# Designing a nanobody against a Sulfobacillus isomerase

A lone lysine stands on a largely helical patch of the target, in the company of several acidic side chains. The target is 1-(5-phosphoribosyl)-5-[(5-phosphoribosylamino)methylideneamino] imidazole-4-carboxamide isomerase from Sulfobacillus, and the binder is a 114-residue nanobody, numbered sequentially along its chain.

Target sequence: MAALEVWPALDLLAGQVVRLTQGDYDRETRYADDPVALLETRLHCMPPRIHLIDLDGARRGEFTAWSVLQRLAVMGVRVEAGGGFRTMGAIDRALAHGAERVILGTRLLSDAHFAQAALRHFGASRLVASLDVRHGRAQVQGWLEEGADALDTWDTLWQVGYRLVNVTDISGDGTLRGLDEHFWQPWTKVPGNVGAGGGIASPDDLRRLESWGIPRAVVGKAWLEGQIDLKEVIPC

Starting nanobody: QVQLVESGGGLVQAEGSLRLSCLVSGDISGVIYMGWYRQAPGKQREFVARIWKDGFTLYADSVRGRFTISKDNSKKTLYLQMGSLQPEDTAVYYCRLRLDDIYWGQGTQVTVSS

This is the structural model for those sequences.
Amino acid sequence: MAALEVWPALDLLAGQVVRLTQGDYDRETRYADDPVALLETRLHCMPPRIHLIDLDGARRGEFTAWSVLQRLAVMGVRVEAGGGFRTMGAIDRALAHGAERVILGTRLLSDAHFAQAALRHFGASRLVASLDVRHGRAQVQGWLEEGADALDTWDTLWQVGYRLVNVTDISGDGTLRGLDEHFWQPWTKVPGNVGAGGGIASPDDLRRLESWGIPRAVVGKAWLEGQIDLKEVIPC
Amino acid sequence: QVQLVESGGGLVQAEGSLRLSCLVSGDISGVIYMGWYRQAPGKQREFVARIWKDGFTLYADSVRGRFTISKDNSKKTLYLQMGSLQPEDTAVYYCRLRLDDIYWGQGTQVTVSS
Repeated sequence: MAALEVWPALDLLAGQVVRLTQGDYDRETRYADDPVALLETRLHCMPPRIHLIDLDGARRGEFTAWSVLQRLAVMGVRVEAGGGFRTMGAIDRALAHGAERVILGTRLLSDAHFAQAALRHFGASRLVASLDVRHGRAQVQGWLEEGADALDTWDTLWQVGYRLVNVTDISGDGTLRGLDEHFWQPWTKVPGNVGAGGGIASPDDLRRLESWGIPRAVVGKAWLEGQIDLKEVIPC
Repeated sequence: QVQLVESGGGLVQAEGSLRLSCLVSGDISGVIYMGWYRQAPGKQREFVARIWKDGFTLYADSVRGRFTISKDNSKKTLYLQMGSLQPEDTAVYYCRLRLDDIYWGQGTQVTVSS
């Protein structure tokens, strides 16, 4: 079986490490003032991979967490960065700051010309489509509007040339309720490299993703609160 | 050359039933999934049901429990059994095939009267 690649999540709001329950800014839990210090304290080393989300950037449409991105990259961490990447210049800057790849959401889902241009300019290995899914539909502009069918949306992006997708089960995100098998079954059947997020609560959930052939897991609340010990699931 | 031909549409009273068929011609050995979509007047085309090559099925929330998608590989035919029909189900129903590209049928009209 192919090994599951675990990506610990750091969501930043006002520079602090947080998690939102089901994407709700009124249901915030705060974990640390400095994301790099948090990693050093918990792991006594730097993890090989980080999923970095700028929640301020996501709301404003302009990535702001440049210092954290650069600090992680200088320390040798593979970073996928998201939150507010709405322009070619912002993507270029993130890669120049050492991001391995950039996570694209709202602009990608609403602008086919942008989606094609970004792919042509940066290449498939540097771009991750982000689908936040509720009731089988990809959500746009955060999670306030429902979009097109999520599987059709990925199918379209795959045909354009996208190869990496992060799929978030919104109902499970930030909840520690465990994986929803019914939600994930269709995603085991799509082409491409799928990263699963939302509801991951234990090492058993990671083993289930691996058994289903899903190649990546994005783990937030469970590592921050200790249900998953990162030292047991990533090399450090 | 892949072609899809829908049939079985018509007028039916609320709470009635209807069975749609989609006859597929051409080489579909690489099919990923087949599905049904619908488009009501003035609305965008929407997903109804999918069936994958291995038989796994998925339904839109609005039809789950009332509609059943199935296929007969020997007859190269996709089916949609529609039960408990409501006026809101009135639409043109399209067969869709996902292969190397996406293929659509011409559609068949379903009208549910109250």

Nothing here is measured: the structures are predictions, and every effect on binding is a computational judgement of the modelled interface.

That lysine is the target's K189, and the acids include its D149, D152 and D155. All replacements are made in the nanobody, whose starting sequence is the first running best.

## 1. What do R50F and L58K do together?

Predicted affinity falls sharply. In CDR2, R50 forms salt bridges with the target's D149 and D152 and lies against its L151, while L58 rests on the target's P186. The variant cannot be placed reliably. Lost charge pairing is a plausible cause, but the replacements are not separated here.

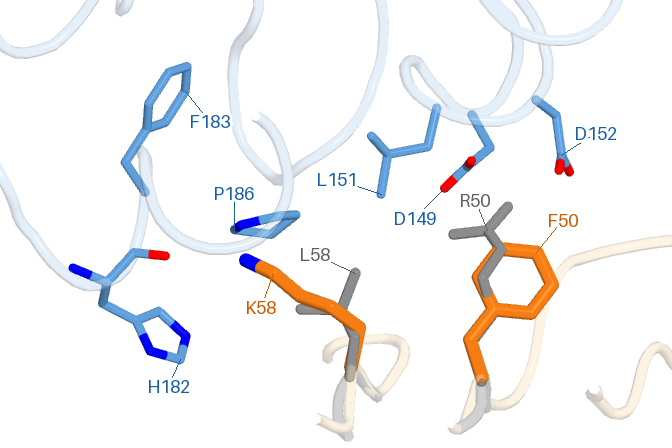
R50F and L58K overlaid on the earlier pose near D149, D152 and P186, with old side chains gray, new ones orange and target residues blue. Dashes in these pictures mark polar contacts in a single prediction; the text counts only contacts that most of the models share.

## 2. How does W52E fare with I102R?

This design is a much poorer predicted binder. W52 in CDR2 lies against the target's L151 and K189, and I102 in CDR3 only grazes the target's D155. Although each new charge has an opposite charge nearby, no dependable pose emerges. Losing the aromatic surface may outweigh any pairing.

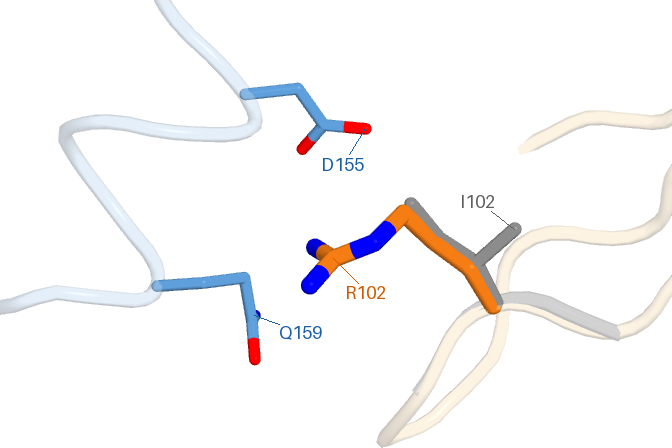
I102R overlaid on the earlier pose beside the target's D155 and Q159.

## 3. What comes of F56I with R96F?

The pair underperforms badly in silico. F56 in CDR2 covers the target's Q185, P186 and K189, and R96 in CDR3 pairs with the target's D152 and D155. The new pose is uncertain, and either the missing ring or the missing charge could be responsible.

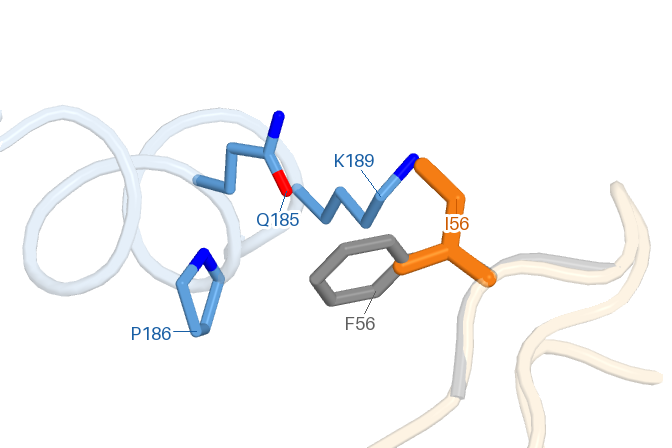
F56I overlaid on the earlier pose beside the target's Q185, P186 and K189.

## 4. What about F56V alone?

Predicted affinity drops steeply, and the model finds no convincing pose. Valine is still hydrophobic, but it is probably too short to span the target's Q185, P186 and K189 as the ring does.

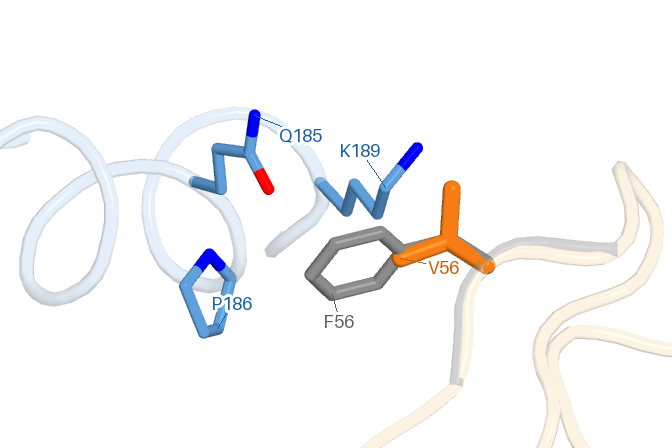
F56V overlaid on the earlier pose near the target's Q185, P186 and K189.

## 5. How does R50Y compare?

It is a far poorer predicted binder, with no trustworthy placement. Tyrosine can donate a hydrogen bond, but it cannot reproduce arginine's salt bridges to the target's D149 and D152. This lone replacement suggests that the positive charge matters.

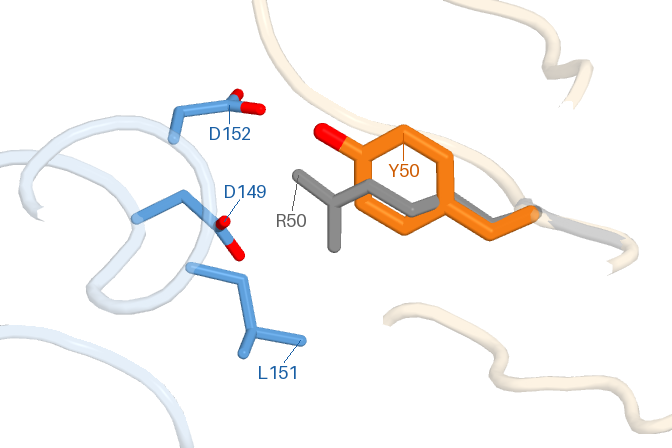
R50Y overlaid on the earlier pose among the target's D149, L151 and D152.

## 6. What happens with Y33Q and W52E?

The design underperforms by a wide margin in silico. Y33 in CDR1 hydrogen-bonds to the target's D155, and W52 meets the target's L151 and K189. With these rings gone, the pose is unresolved. W52E now appears in two weaker designs, though never alone.

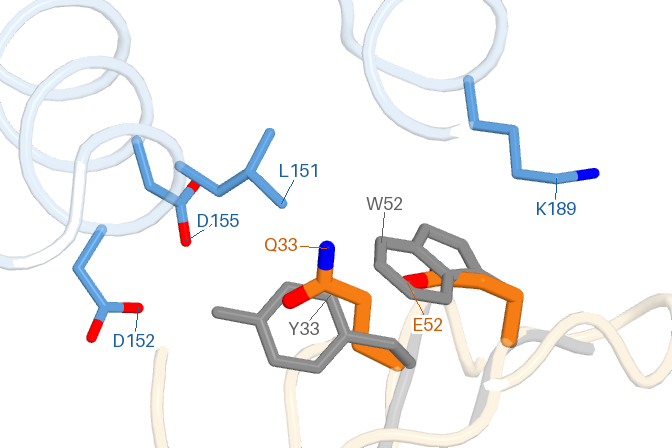
Y33Q and W52E overlaid on the earlier pose with the target's L151, D152, D155 and K189.

## 7. What does R96K do?

Predicted affinity rises, and this design becomes the running best. Lysine keeps the salt bridges to the target's D152 and D155. Elsewhere, the nanobody's Y33 settles against D155, its D101 gains a hydrogen bond to the target's Q159, and its I102 leans on Q159. The smaller charged tip may let these neighbours approach the helix more closely.

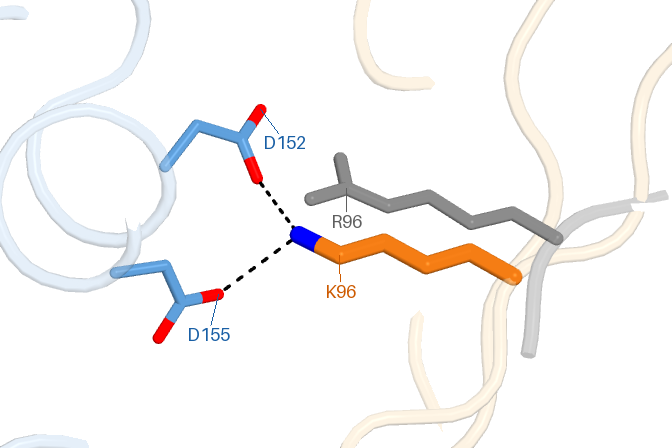
R96K beside the target's D152 and D155.

## 8. What follows from K96L?

The result is a much poorer predicted binder. Leucine has no charge to offer the target's D152 and D155, and the pose becomes unreliable. Together with R96K, this suggests that the position needs a cation.

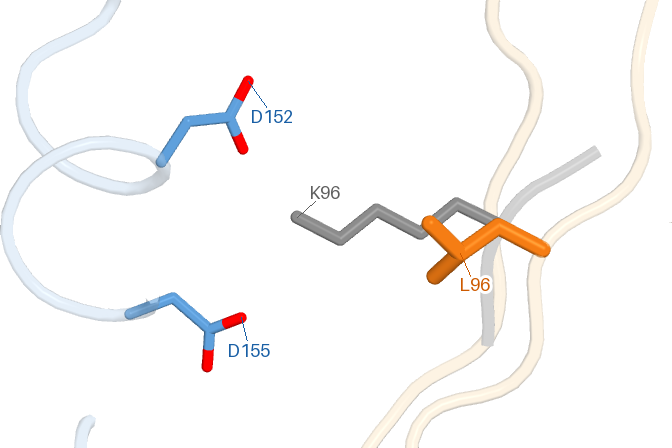
K96L beside the target's D152 and D155.

## 9. How does D54V fare?

Predicted affinity falls a long way. D54 in CDR2 forms a salt bridge with the target's K189, which valine cannot do, and the variant has no credible pose. This end of the site seems to need an acid opposite its lysine.

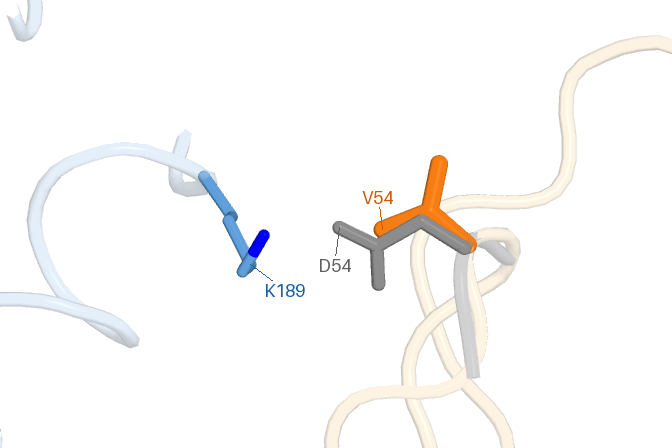
D54V overlaid on the earlier pose next to the target's K189.

## 10. What is the effect of D101E?

Predicted affinity is about level, so the running best keeps D101. The longer CDR3 side chain trades a hydrogen bond to the target's Q159 for a glancing touch. That bond apparently contributes little in this setting.

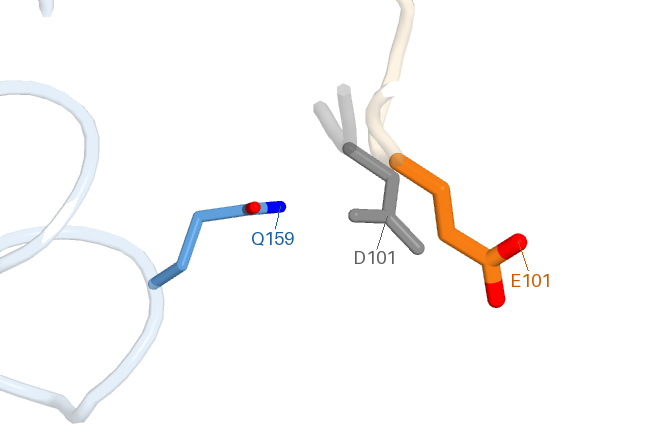
D101E next to the target's Q159.

## 11. What do L58T and D101N do together?

This design strongly outperforms the running best in silico, and both replacements carry forward. L58 brushes the target's L151, H182 and P186, whereas T58 brushes only P186. N101 retains the hydrogen bond to the target's Q159, and the nanobody's F56 now reaches the target's H182.

A smaller residue at 58 may give that ring room, and a neutral one at 101 may ease repulsion from the acidic surface. Neither can be credited individually.

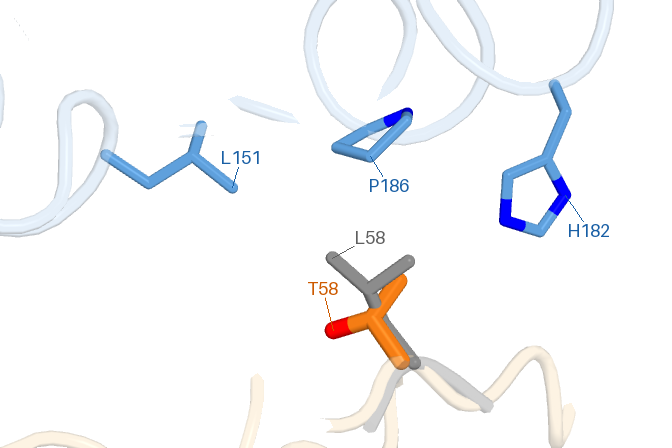
L58T near the target's L151, H182 and P186.

## 12. What comes of Y33N with I102D?

Predicted affinity falls heavily, leaving no secure pose. In the running best, Y33 hydrogen-bonds to the target's D152 and D155 and lies against D155, while I102 rests on the target's Q159. Asparagine may lack the reach, or the new aspartate may be repelled by D155.

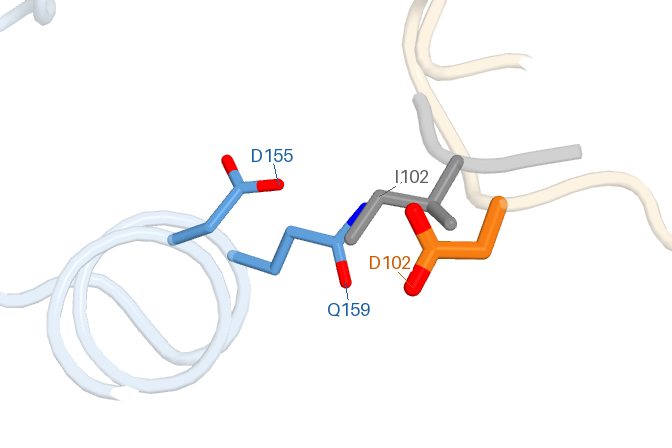
I102D near the target's D155 and Q159.

## 13. How do Y33S and K96H compare?

They make a far poorer predicted binder, whose placement is uncertain. Both positions face the target's D152 and D155. Serine is much shorter than tyrosine, and histidine is mostly uncharged at neutral pH, so either could weaken the hold on these acids.

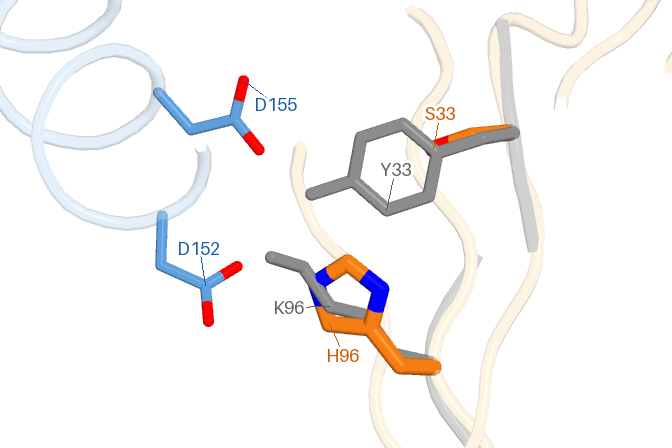
Y33S and K96H overlaid on the earlier pose beside the target's D152 and D155.

## 14. What does F56S do?

It underperforms severely in silico. Serine makes a hydrogen bond to the target's K189 but gives up the ring's spread across H182, Q185, P186 and K189. As with valine, the likely problem is too little surface, which the polar contact does not repay.

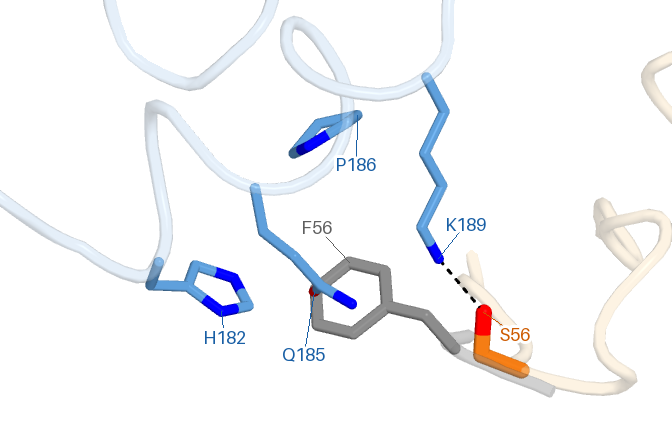
F56S near the target's H182, Q185, P186 and K189.

## 15. What about F56I with K96R?

Predicted affinity is far lower, and no pose can be trusted. Isoleucine removes the ring from the target's H182, Q185, P186 and K189, while arginine reverses an earlier gain opposite the target's D152 and D155. Both may contribute.

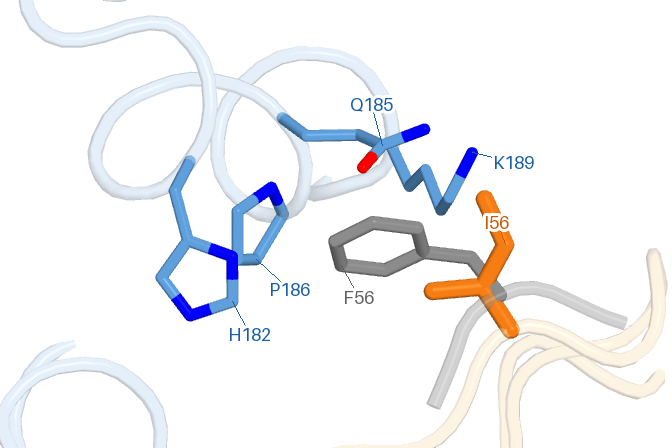
F56I near the target's H182, Q185, P186 and K189.

## 16. How does W52F fare?

It is a better predicted binder and becomes the running best. Phenylalanine stays against the target's P186 and K189 but lets go of L151. The nanobody's I32, in CDR1, now meets the target's V190, and its D54 nestles against K189. The smaller ring may allow a closer fit while preserving an aromatic face.

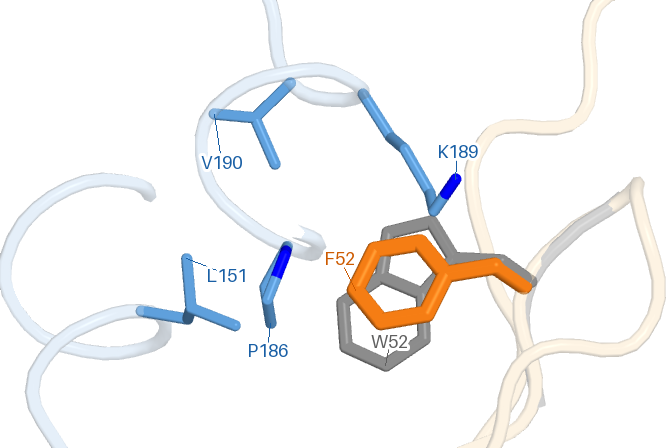
W52F among the target's L151, P186, K189 and V190.

## What does this target want from a binder?

The best design overall carries W52F, L58T, R96K and D101N. It is a far better predicted binder than the start, and its interface is modelled with confidence.

Final nanobody: QVQLVESGGGLVQAEGSLRLSCLVSGDISGVIYMGWYRQAPGKQREFVARIFKDGFTTYADSVRGRFTISKDNSKKTLYLQMGSLQPEDTAVYYCKLRLDNIYWGQGTQVTVSS

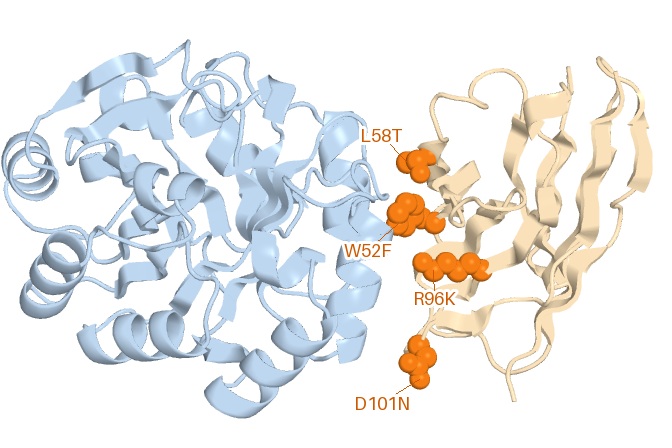
The final complex, with the target pale blue, the nanobody pale orange and side chains that differ from the start as orange spheres.

The predictions favor cations facing the target's D149, D152 and D155: arginine at nanobody position 50, and lysine over arginine at 96. The nanobody's R98 and Y37 also engage these acids but are never varied. Its Y33 does too, and seems worth keeping, though it is only replaced alongside other residues.

Around the target's P186 and K189, the predictions favor phenylalanines at nanobody positions 52 and 56, with an aspartate at 54 to pair with the lysine. Threonine at 58 and asparagine at 101 are favored as a pair.

They disfavor uncharged residues at 50, 54 or 96 and small side chains at 56. Designs with an acid at 52 or either charge at 102 also do poorly, though always with another replacement present. The predicted gains come from modest changes in size or charge that leave the salt bridges and aromatic contacts in place.